The target is the small subunit of bacterial acetolactate synthase.

Target sequence: MTGSANDKITPKGFMALRLTVNNHPGVMSHVCGLFARRAFNVEGILVTPQQGGDTSRIWLVVNADARLGQMIRQVRKLYDVLEVLAFEADESSLERMDECMAGWEQAGPCAEIGA

Starting minibinder: QITLEEAARRAAEAFGALEEAIDYSGRRNLTILIKRDRDTGTVKAVVRDRDGNLVERIEIEIQ

Structure prediction before any mutation:
């Protein structure tokens, strides 16, 4: 849907998933197993610790896919996954990840991907 | 740090069968950013500690 010819246009459909998970070995393996089985294209992952140290936040930027709703329901059922939120995302989300990557490589400040 | 190389390697495998990268991030108070370059297929993983220092940077080709 292209309402205007402005730089707000999102030429590719992306979704950003924000997971809150317990910091247990295997939690990421379970999440990845679901995505890999469906051959999802993951464009980027940001993993940050949460205050307190017992949980982490995972941002996954994926291509929009009709199967994503089913995927989210399956991720929510995993034992160590406490919360899953989904946001529409666009090229600016990927650009912010690129900016974070570049800044980290230069040991500079980096804004977290928050949507 | 439970081997930053191991965590980065596991994070890079995450685009195919993601494993264990987050375990080390949460326990070590590290931030991990993994990004695929869609033009080259290269995956970069960058690990930063709570003080903002670059702890590790890995470029990994997937497939």
């Amino acid at each position: 849907m292209t309402g205007s010819a402005n730089d707000k246009i999102t030429p590719k459909g992306f979704m950003a998933l924000r997971l809150t998970v317990n910091n247990h070995p295997g939690v990421m393996s379970h999440v990845c197993g679901l995505f890999a089985r469906r051959a999802f294209n993951v464009e980027g992952i940001l993993v940050t610790p949460q205050q307190g140290g017992d949980t982490s936040r995972i941002w996954l930027v994926v291509n929009a896919d009709a199967r994503l709703g089913q995927m989210i329901r399956q991720v929510r059922k995993l034992y160590d996954v406490l919360e899953v939120l989904a946001f529409e995302a666009d090229e600016s989300s990927l650009e912010r990840m690129d900016e974070c990557m570049a800044g980290w490589e230069q040991a500079g400040p980096c804004a977290e991907i928050g949507a | 740090q439970i081997t930053l190389e191991e965590a980065a390697r596991r994070a890079a495998e995450a685009f195919g069968a993601l494993e264990e990268a987050i375990d080390y991030s949460g326990r070590r108070n590290l931030t991990i950013l993994i990004k695929r370059d869609r033009d080259t297929g290269t995956v970069k993983a960058v690990v930063r500690d709570r003080d903002g220092n670059l702890v590790e940077r890995i470029e990994i080709e997937i497939q």

All structures and outcomes described here are computed predictions rather than measurements.

The first mutant, Ala12Val/Glu19Ala, ranks better than the starting design and becomes the reference. The start has no reliable docking, whereas now the binder's helix lies against the target, with Val12 meeting target Phe35, Ala36 and Val42, and Ala19 meeting target Met28. Adding nonpolar bulk and removing a charge both plausibly suit this greasy surface, though their shares can't be separated.

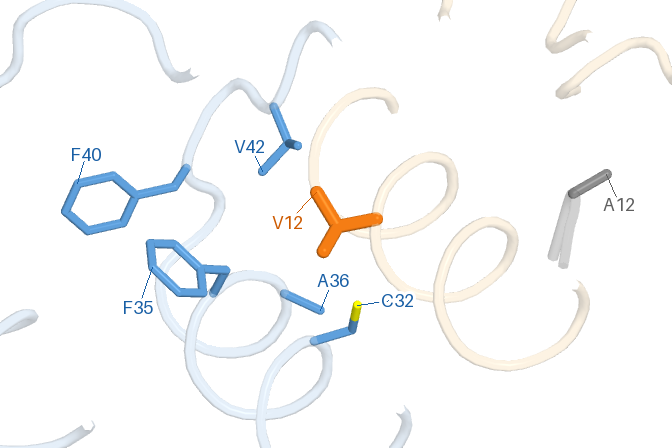
Ala12Val near target Phe35, Ala36 and Val42, with the old side chain gray, the new one orange and target residues blue. Only one of the repeated predictions is pictured each time, with dashes for its possible hydrogen bonds; the text goes by what most predictions agree on, which may be fewer bonds.

Lys35Arg also ranks better and is kept. On the binder's first strand, Lys35 already forms a salt bridge with target Asp98. Arginine preserves it and adds a salt bridge and a backbone hydrogen bond to target Glu43. Its broad guanidinium group probably helps by engaging both acids at once.

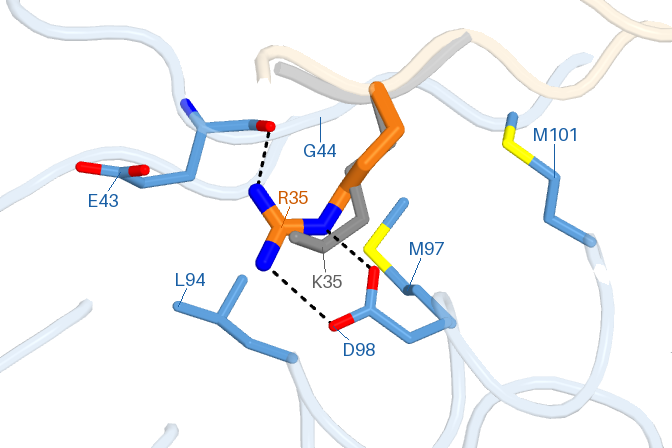
Lys35Arg with target Glu43, Leu94, Asp98 and Met101.

Phe15Leu/Leu30Arg/Ile34Gln/Leu54Met ranks far worse, with no dependable bound structure. In the reference, Phe15 rests against target Val42 and Ile45, and Ile34 contacts that same Ile45 through both side chain and backbone. The loop leucines only skim the target. Shrinking one of Ile45's partners and making the other polar is the likeliest problem.

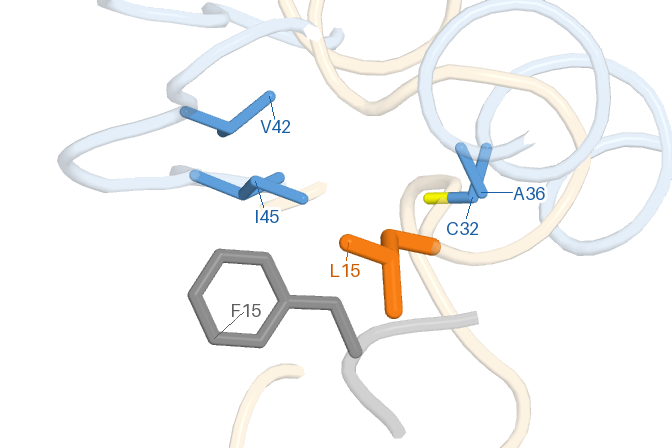
Phe15Leu overlaid on the reference pose, near target Val42 and Ile45.

With Glu13Gln/Ala45Gly, the design ranks worse. Binder positions 13 and 45 graze target Ala36 and Met101, respectively, both before and after. Elsewhere, binder Lys44 loses its salt bridge to target Glu105, although Arg48 gains a hydrogen bond. Glycine may loosen the binder's second strand, which carries all of Lys44, position 45 and Arg48.

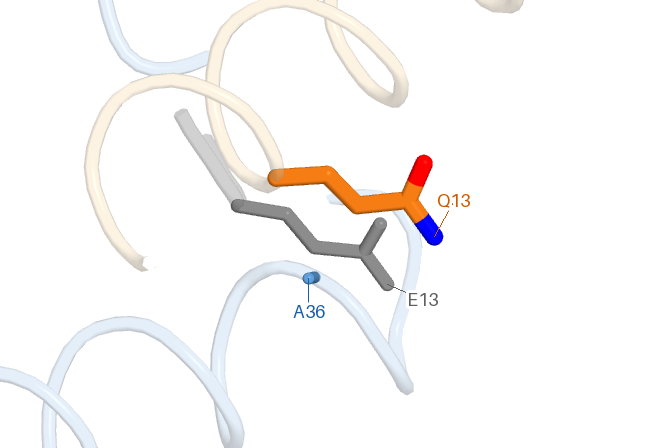
Glu13Gln beside target Ala36.

Arg9Leu/Leu33Ala ranks worse, and the docking becomes uncertain. Binder Arg9 is peripheral, but Leu33 sits in a hydrophobic pocket made of target Leu46, Met97, Cys100, Met101 and Trp104. Alanine would leave much of that space empty, making it the stronger suspect.

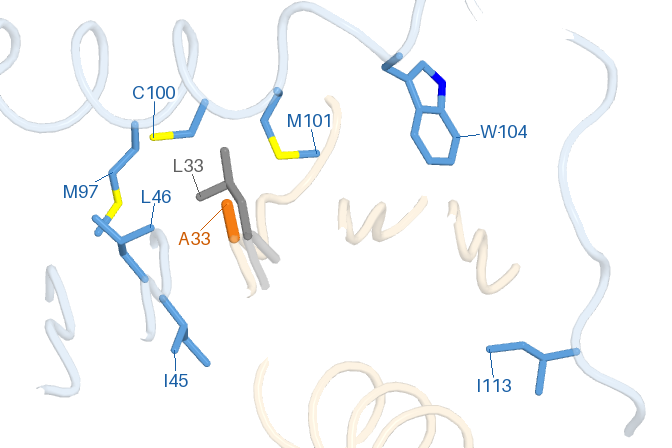
Leu33Ala among target Leu46, Met97, Cys100, Met101 and Trp104.

Thr31Glu/Leu33Tyr comes out far worse, again without a trustworthy pose. Glutamate puts a charge where binder Thr31 leaned on target Trp104, while tyrosine brings a rigid ring and a hydroxyl to the leucine's pocket. Either could be a poor match for these nonpolar surroundings.

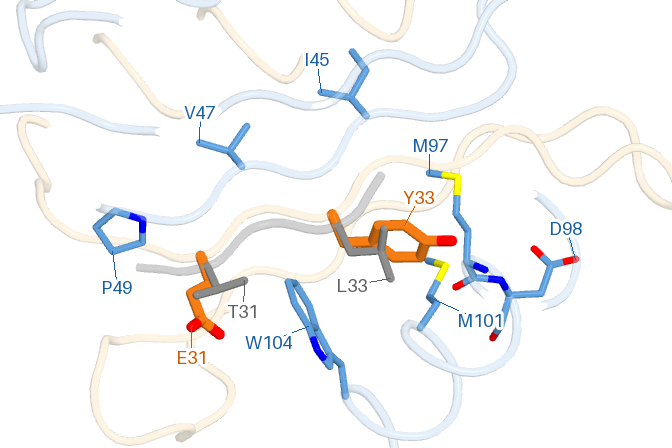
Leu33Tyr and Thr31Glu near target Val47, Met97, Met101 and Trp104.

Phe15Tyr/Arg38Val ranks worse. The binder's Tyr15 fails to keep phenylalanine's contacts with target Val42 and Ile45, and nearby Val12 loses Val42 too. In the binder loop, Val38 gives up a faint contact with target Glu43. The added hydroxyl at 15 may be hard to bury against aliphatic side chains.

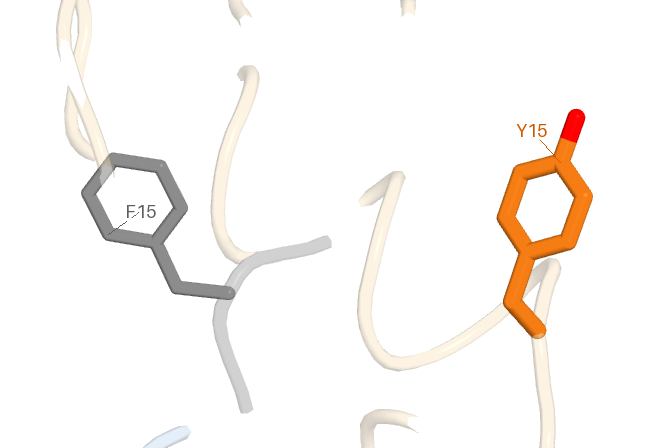
Phe15Tyr with the old binder overlaid on the new pose, and no target residue close enough to draw.

Glu13Phe/Gly16Asn ranks worse as well. Both helix positions actually make fuller contact, Phe13 with target Ala36 and Asn16 with target Ser29 and Cys32, while binder Val12 loses Cys32. The new bulk may nudge the helix, but the contacts don't clearly explain the drop.

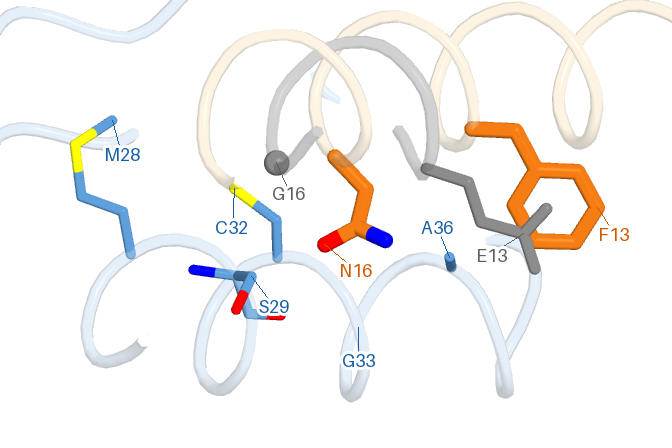
Gly16Asn and Glu13Phe facing target Ser29, Cys32 and Ala36.

For Leu33Met/Arg38Ile, the ranking is far worse and no convincing complex forms. Methionine is still hydrophobic, so the pocket by target Leu46 and Met101 may want leucine's branched shape in particular. However, Ile38 also removes the arginine near target Glu43, and the blame could lie there.

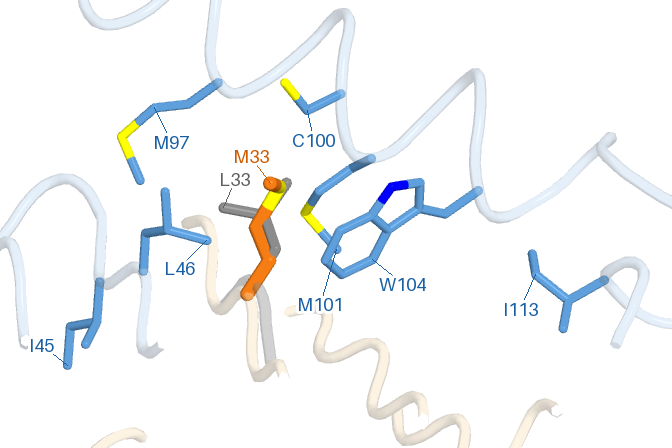
Leu33Met among target Leu46, Met97, Cys100, Met101 and Trp104.

Thr31Ser/Ile34Lys likewise ranks far worse, leaving the binder's placement unresolved. Serine lacks the methyl group threonine could offer target Trp104. Lysine places a charge where the binder's strand pairs with the target's at Ile45, which probably costs more. The earlier mutant with a polar residue at 34 also lost its docking.

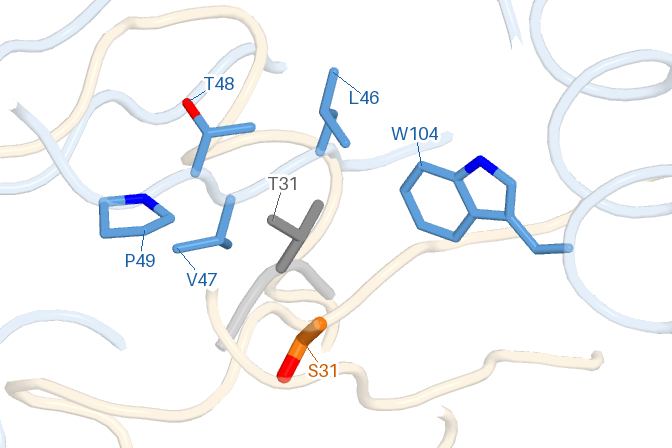
Thr31Ser overlaid on the reference pose, near target Thr48, Pro49 and Trp104.

Ala11Arg/Arg38Tyr ranks better and takes over as the reference. Binder Ala11 makes no lasting contact, but arginine reaches out to hydrogen-bond with target Asn41. Tyr38 turns a marginal contact with target Glu43 into a hydrogen bond. Both suit this polar edge of the site, and either may account for the gain.

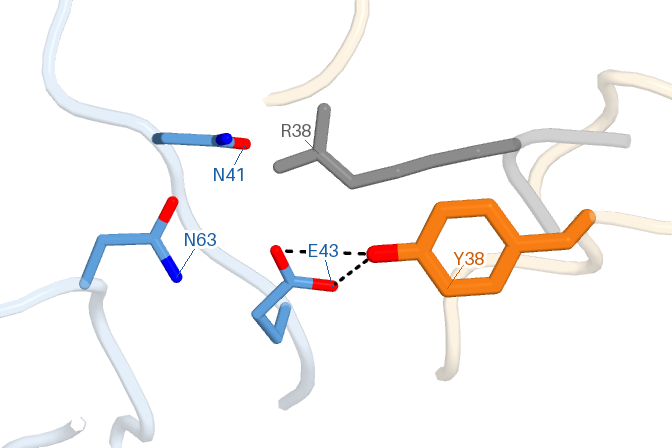
Arg38Tyr with target Asn41, Glu43 and Asn63.

Asp23Glu/Thr31Tyr ranks far better, and both changes carry forward. Binder Asp23 has no consistent partner, whereas the longer glutamate hydrogen-bonds to the target backbone from Gly26 through Ser29, and to the Ser29 side chain. A target helix begins here, and its exposed amide groups are natural partners for a carboxylate. Binder Tyr31 extends threonine's contact with target Trp104 to Thr48, Pro49, Met101 and Pro109. The whole binder shifts, gaining contacts along its helix while Leu33 loses some.

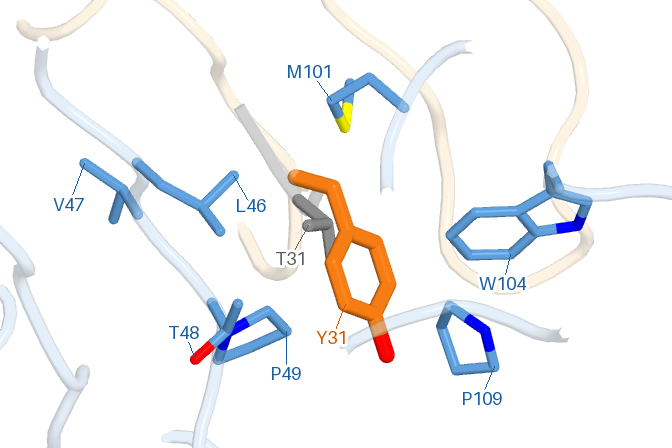
Thr31Tyr with target Thr48, Pro49, Met101, Trp104 and Pro109.

The reversion Tyr31Thr ranks far worse. Threonine reaches only target Thr48 and Trp104, the pose moves, and the helix contacts just gained by binder Arg9, Val12 and Ala19 disappear. This isolates Tyr31 as important in this background, since Glu23 doesn't sustain the improvement without it.

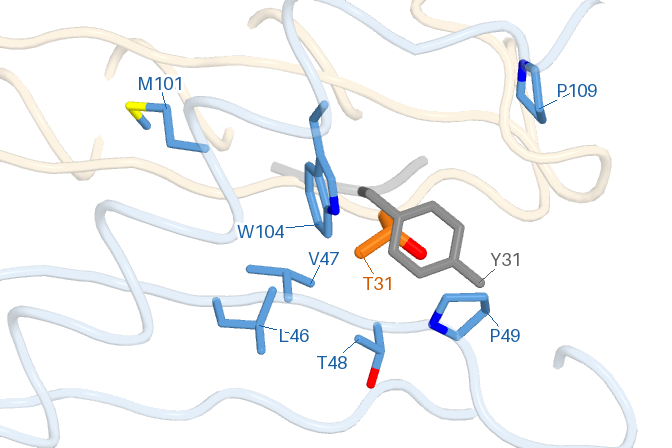
Tyr31Thr with target Thr48, Pro49, Met101 and Trp104.

Arg9Trp/Tyr31Ile also ranks far worse. Binder Trp9 loses arginine's contact with target Ala39, and Ile31 retains only target Trp104. The pose shifts much as it does with threonine, suggesting that hydrophobicity alone can't replace the ring's reach here.

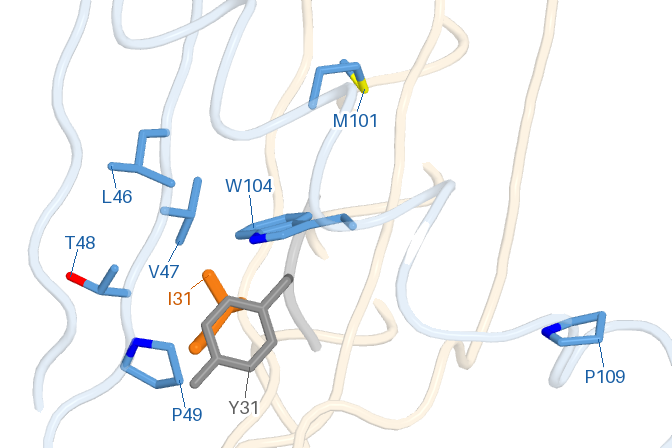
Tyr31Ile with target Thr48, Pro49, Met101 and Trp104.

Arg11Glu/Glu20Gln/Glu23Ile/Arg28Glu ranks far worse, with no reliable docking. Isoleucine can't accept the hydrogen bonds that binder Glu23 takes from the start of the target helix, and Glu11 replaces the arginine bonded to target Asn41. Binder positions 20 and 28 have only glancing contacts. Losing Glu23 looks most costly, though it isn't tested alone.

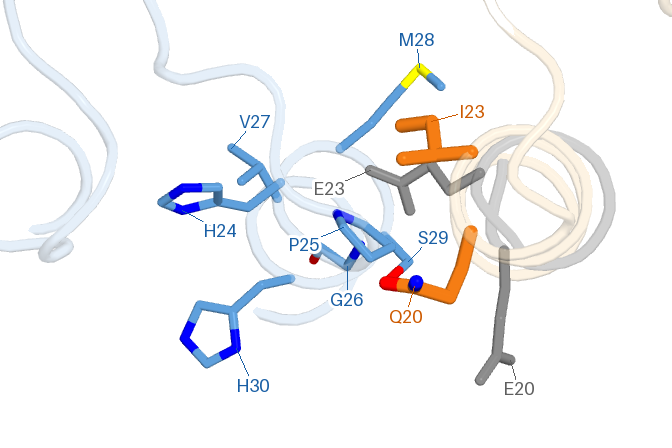
Glu23Ile and Glu20Gln overlaid on the reference pose, near target Gly26, Val27, Met28 and Ser29.

Gly16Lys/Arg28Lys/Arg36Ala/Arg57Val ranks better and becomes the reference. Binder Lys16 lies across target Ser29, Cys32 and Gly33, a surface glycine hardly reaches, and should favor the binder's helix more than glycine does. Ala36 on the binder extends strand pairing through a backbone hydrogen bond to target Glu43. Lys28 and Val57 stay marginal, while Tyr31 and Arg48 lose target Met101. Positions 16 and 36 are plausible contributors, but neither is isolated.

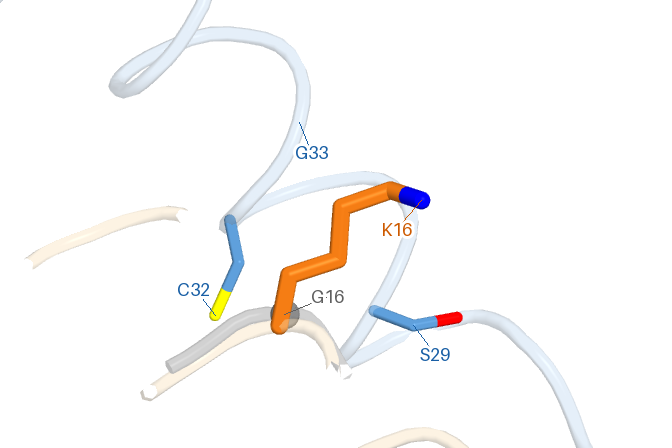
Gly16Lys against target Ser29, Cys32 and Gly33.

Leu18Ile/Val46Leu ranks about the same and isn't adopted. Binder position 18 makes no persistent target contact with either residue, and Leu46 meets the same target Met101, Trp104 and Glu105 as valine. Small gains on the first strand come with losses around target Pro25.

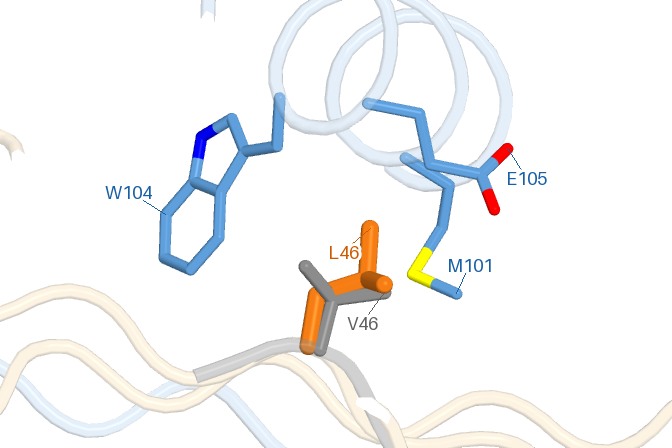
Val46Leu beside target Met101, Trp104 and Glu105.

Lys16Glu/Tyr31Thr/Ile34Met/Arg48Lys also ranks level with the reference, which stays. Binder Glu16 covers the same surface as lysine, so charge there seems secondary. Met34 keeps the backbone bond to target Ile45 and adds side-chain contact with it and Met28. Thr31 and Lys48 both retain only target Trp104. Given the earlier cost of losing Tyr31, this tie is surprising; Met34 may compensate, or the changes now in the reference may make the ring less necessary.

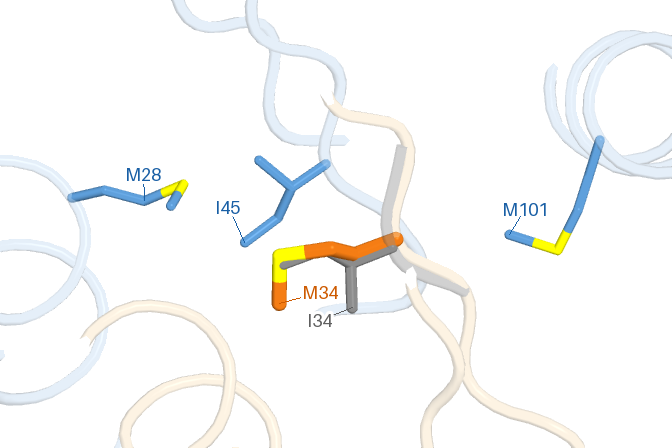
Ile34Met with target Met28, Ile45 and Met101.

Ala19Leu/Tyr38Gly leaves the ranking essentially unchanged and isn't kept. Binder Leu19 adds target Cys32 to alanine's contacts with Met28 and Ser29. Gly38 gives up tyrosine's hydrogen bonds to target Asn41 and Glu43, while binder Arg11 switches from Asn41 to a salt bridge with Glu43. Gains may offset losses, or Tyr38 may simply be dispensable.

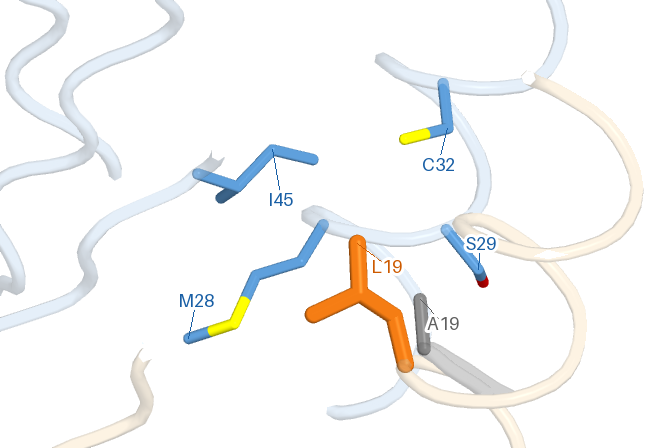
Ala19Leu near target Met28, Ser29, Cys32 and Ile45.

The best design overall is the reference established by Gly16Lys/Arg28Lys/Arg36Ala/Arg57Val. It ranks far better than the start, has a confidently predicted interface, and also carries Ala11Arg/Ala12Val/Glu19Ala/Asp23Glu/Thr31Tyr/Lys35Arg/Arg38Tyr.

Final sequence: QITLEEAARRRVEAFKALAEAIEYSGRKNLYILIRADYDTGTVKAVVRDRDGNLVEVIEIEIQ

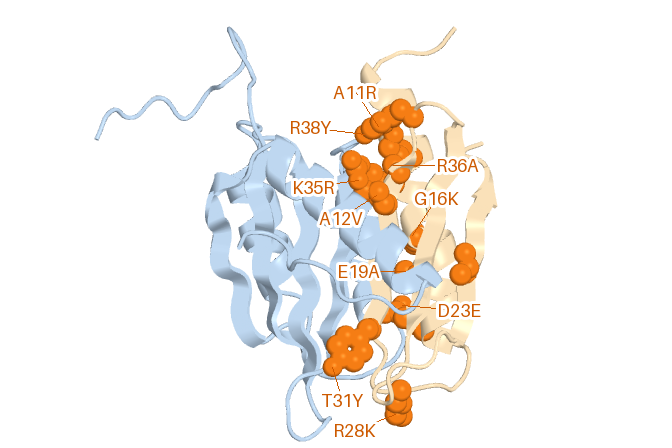
The final complex, with the target pale blue, the binder pale orange and side chains that differ from the start as orange spheres.

The predictions favor a binder that pairs a strand with the target and lays a helix alongside. On the strand, binder residues 32, 34 and 36 make backbone hydrogen bonds to target Val47, Ile45 and Glu43. The favored side chains are leucine at 33 for the pocket by target Leu46 and Met101, a nonpolar isoleucine or methionine at 34, and arginine at 35 between target Glu43 and Asp98. Tyrosine at 31, against target Pro49 and Trp104, gives a large advantage in one background, though threonine is tolerated in another.

On the binder's helix, the predictions favor valine at 12 and phenylalanine at 15 for the hydrophobic patch around target Val42, alanine or leucine at 19 by target Met28, and glutamate at 23 to cap the target helix. Position 16 accepts a long side chain of either charge, and arginine at 11 suits the polar edge at target Asn41.

The changes to avoid are polar residues at binder position 34, replacements for Leu33 or Phe15, and loss of the carboxylate at 23. Each appears only in combination with other changes, so these cautions are inferences from how those mutants rank.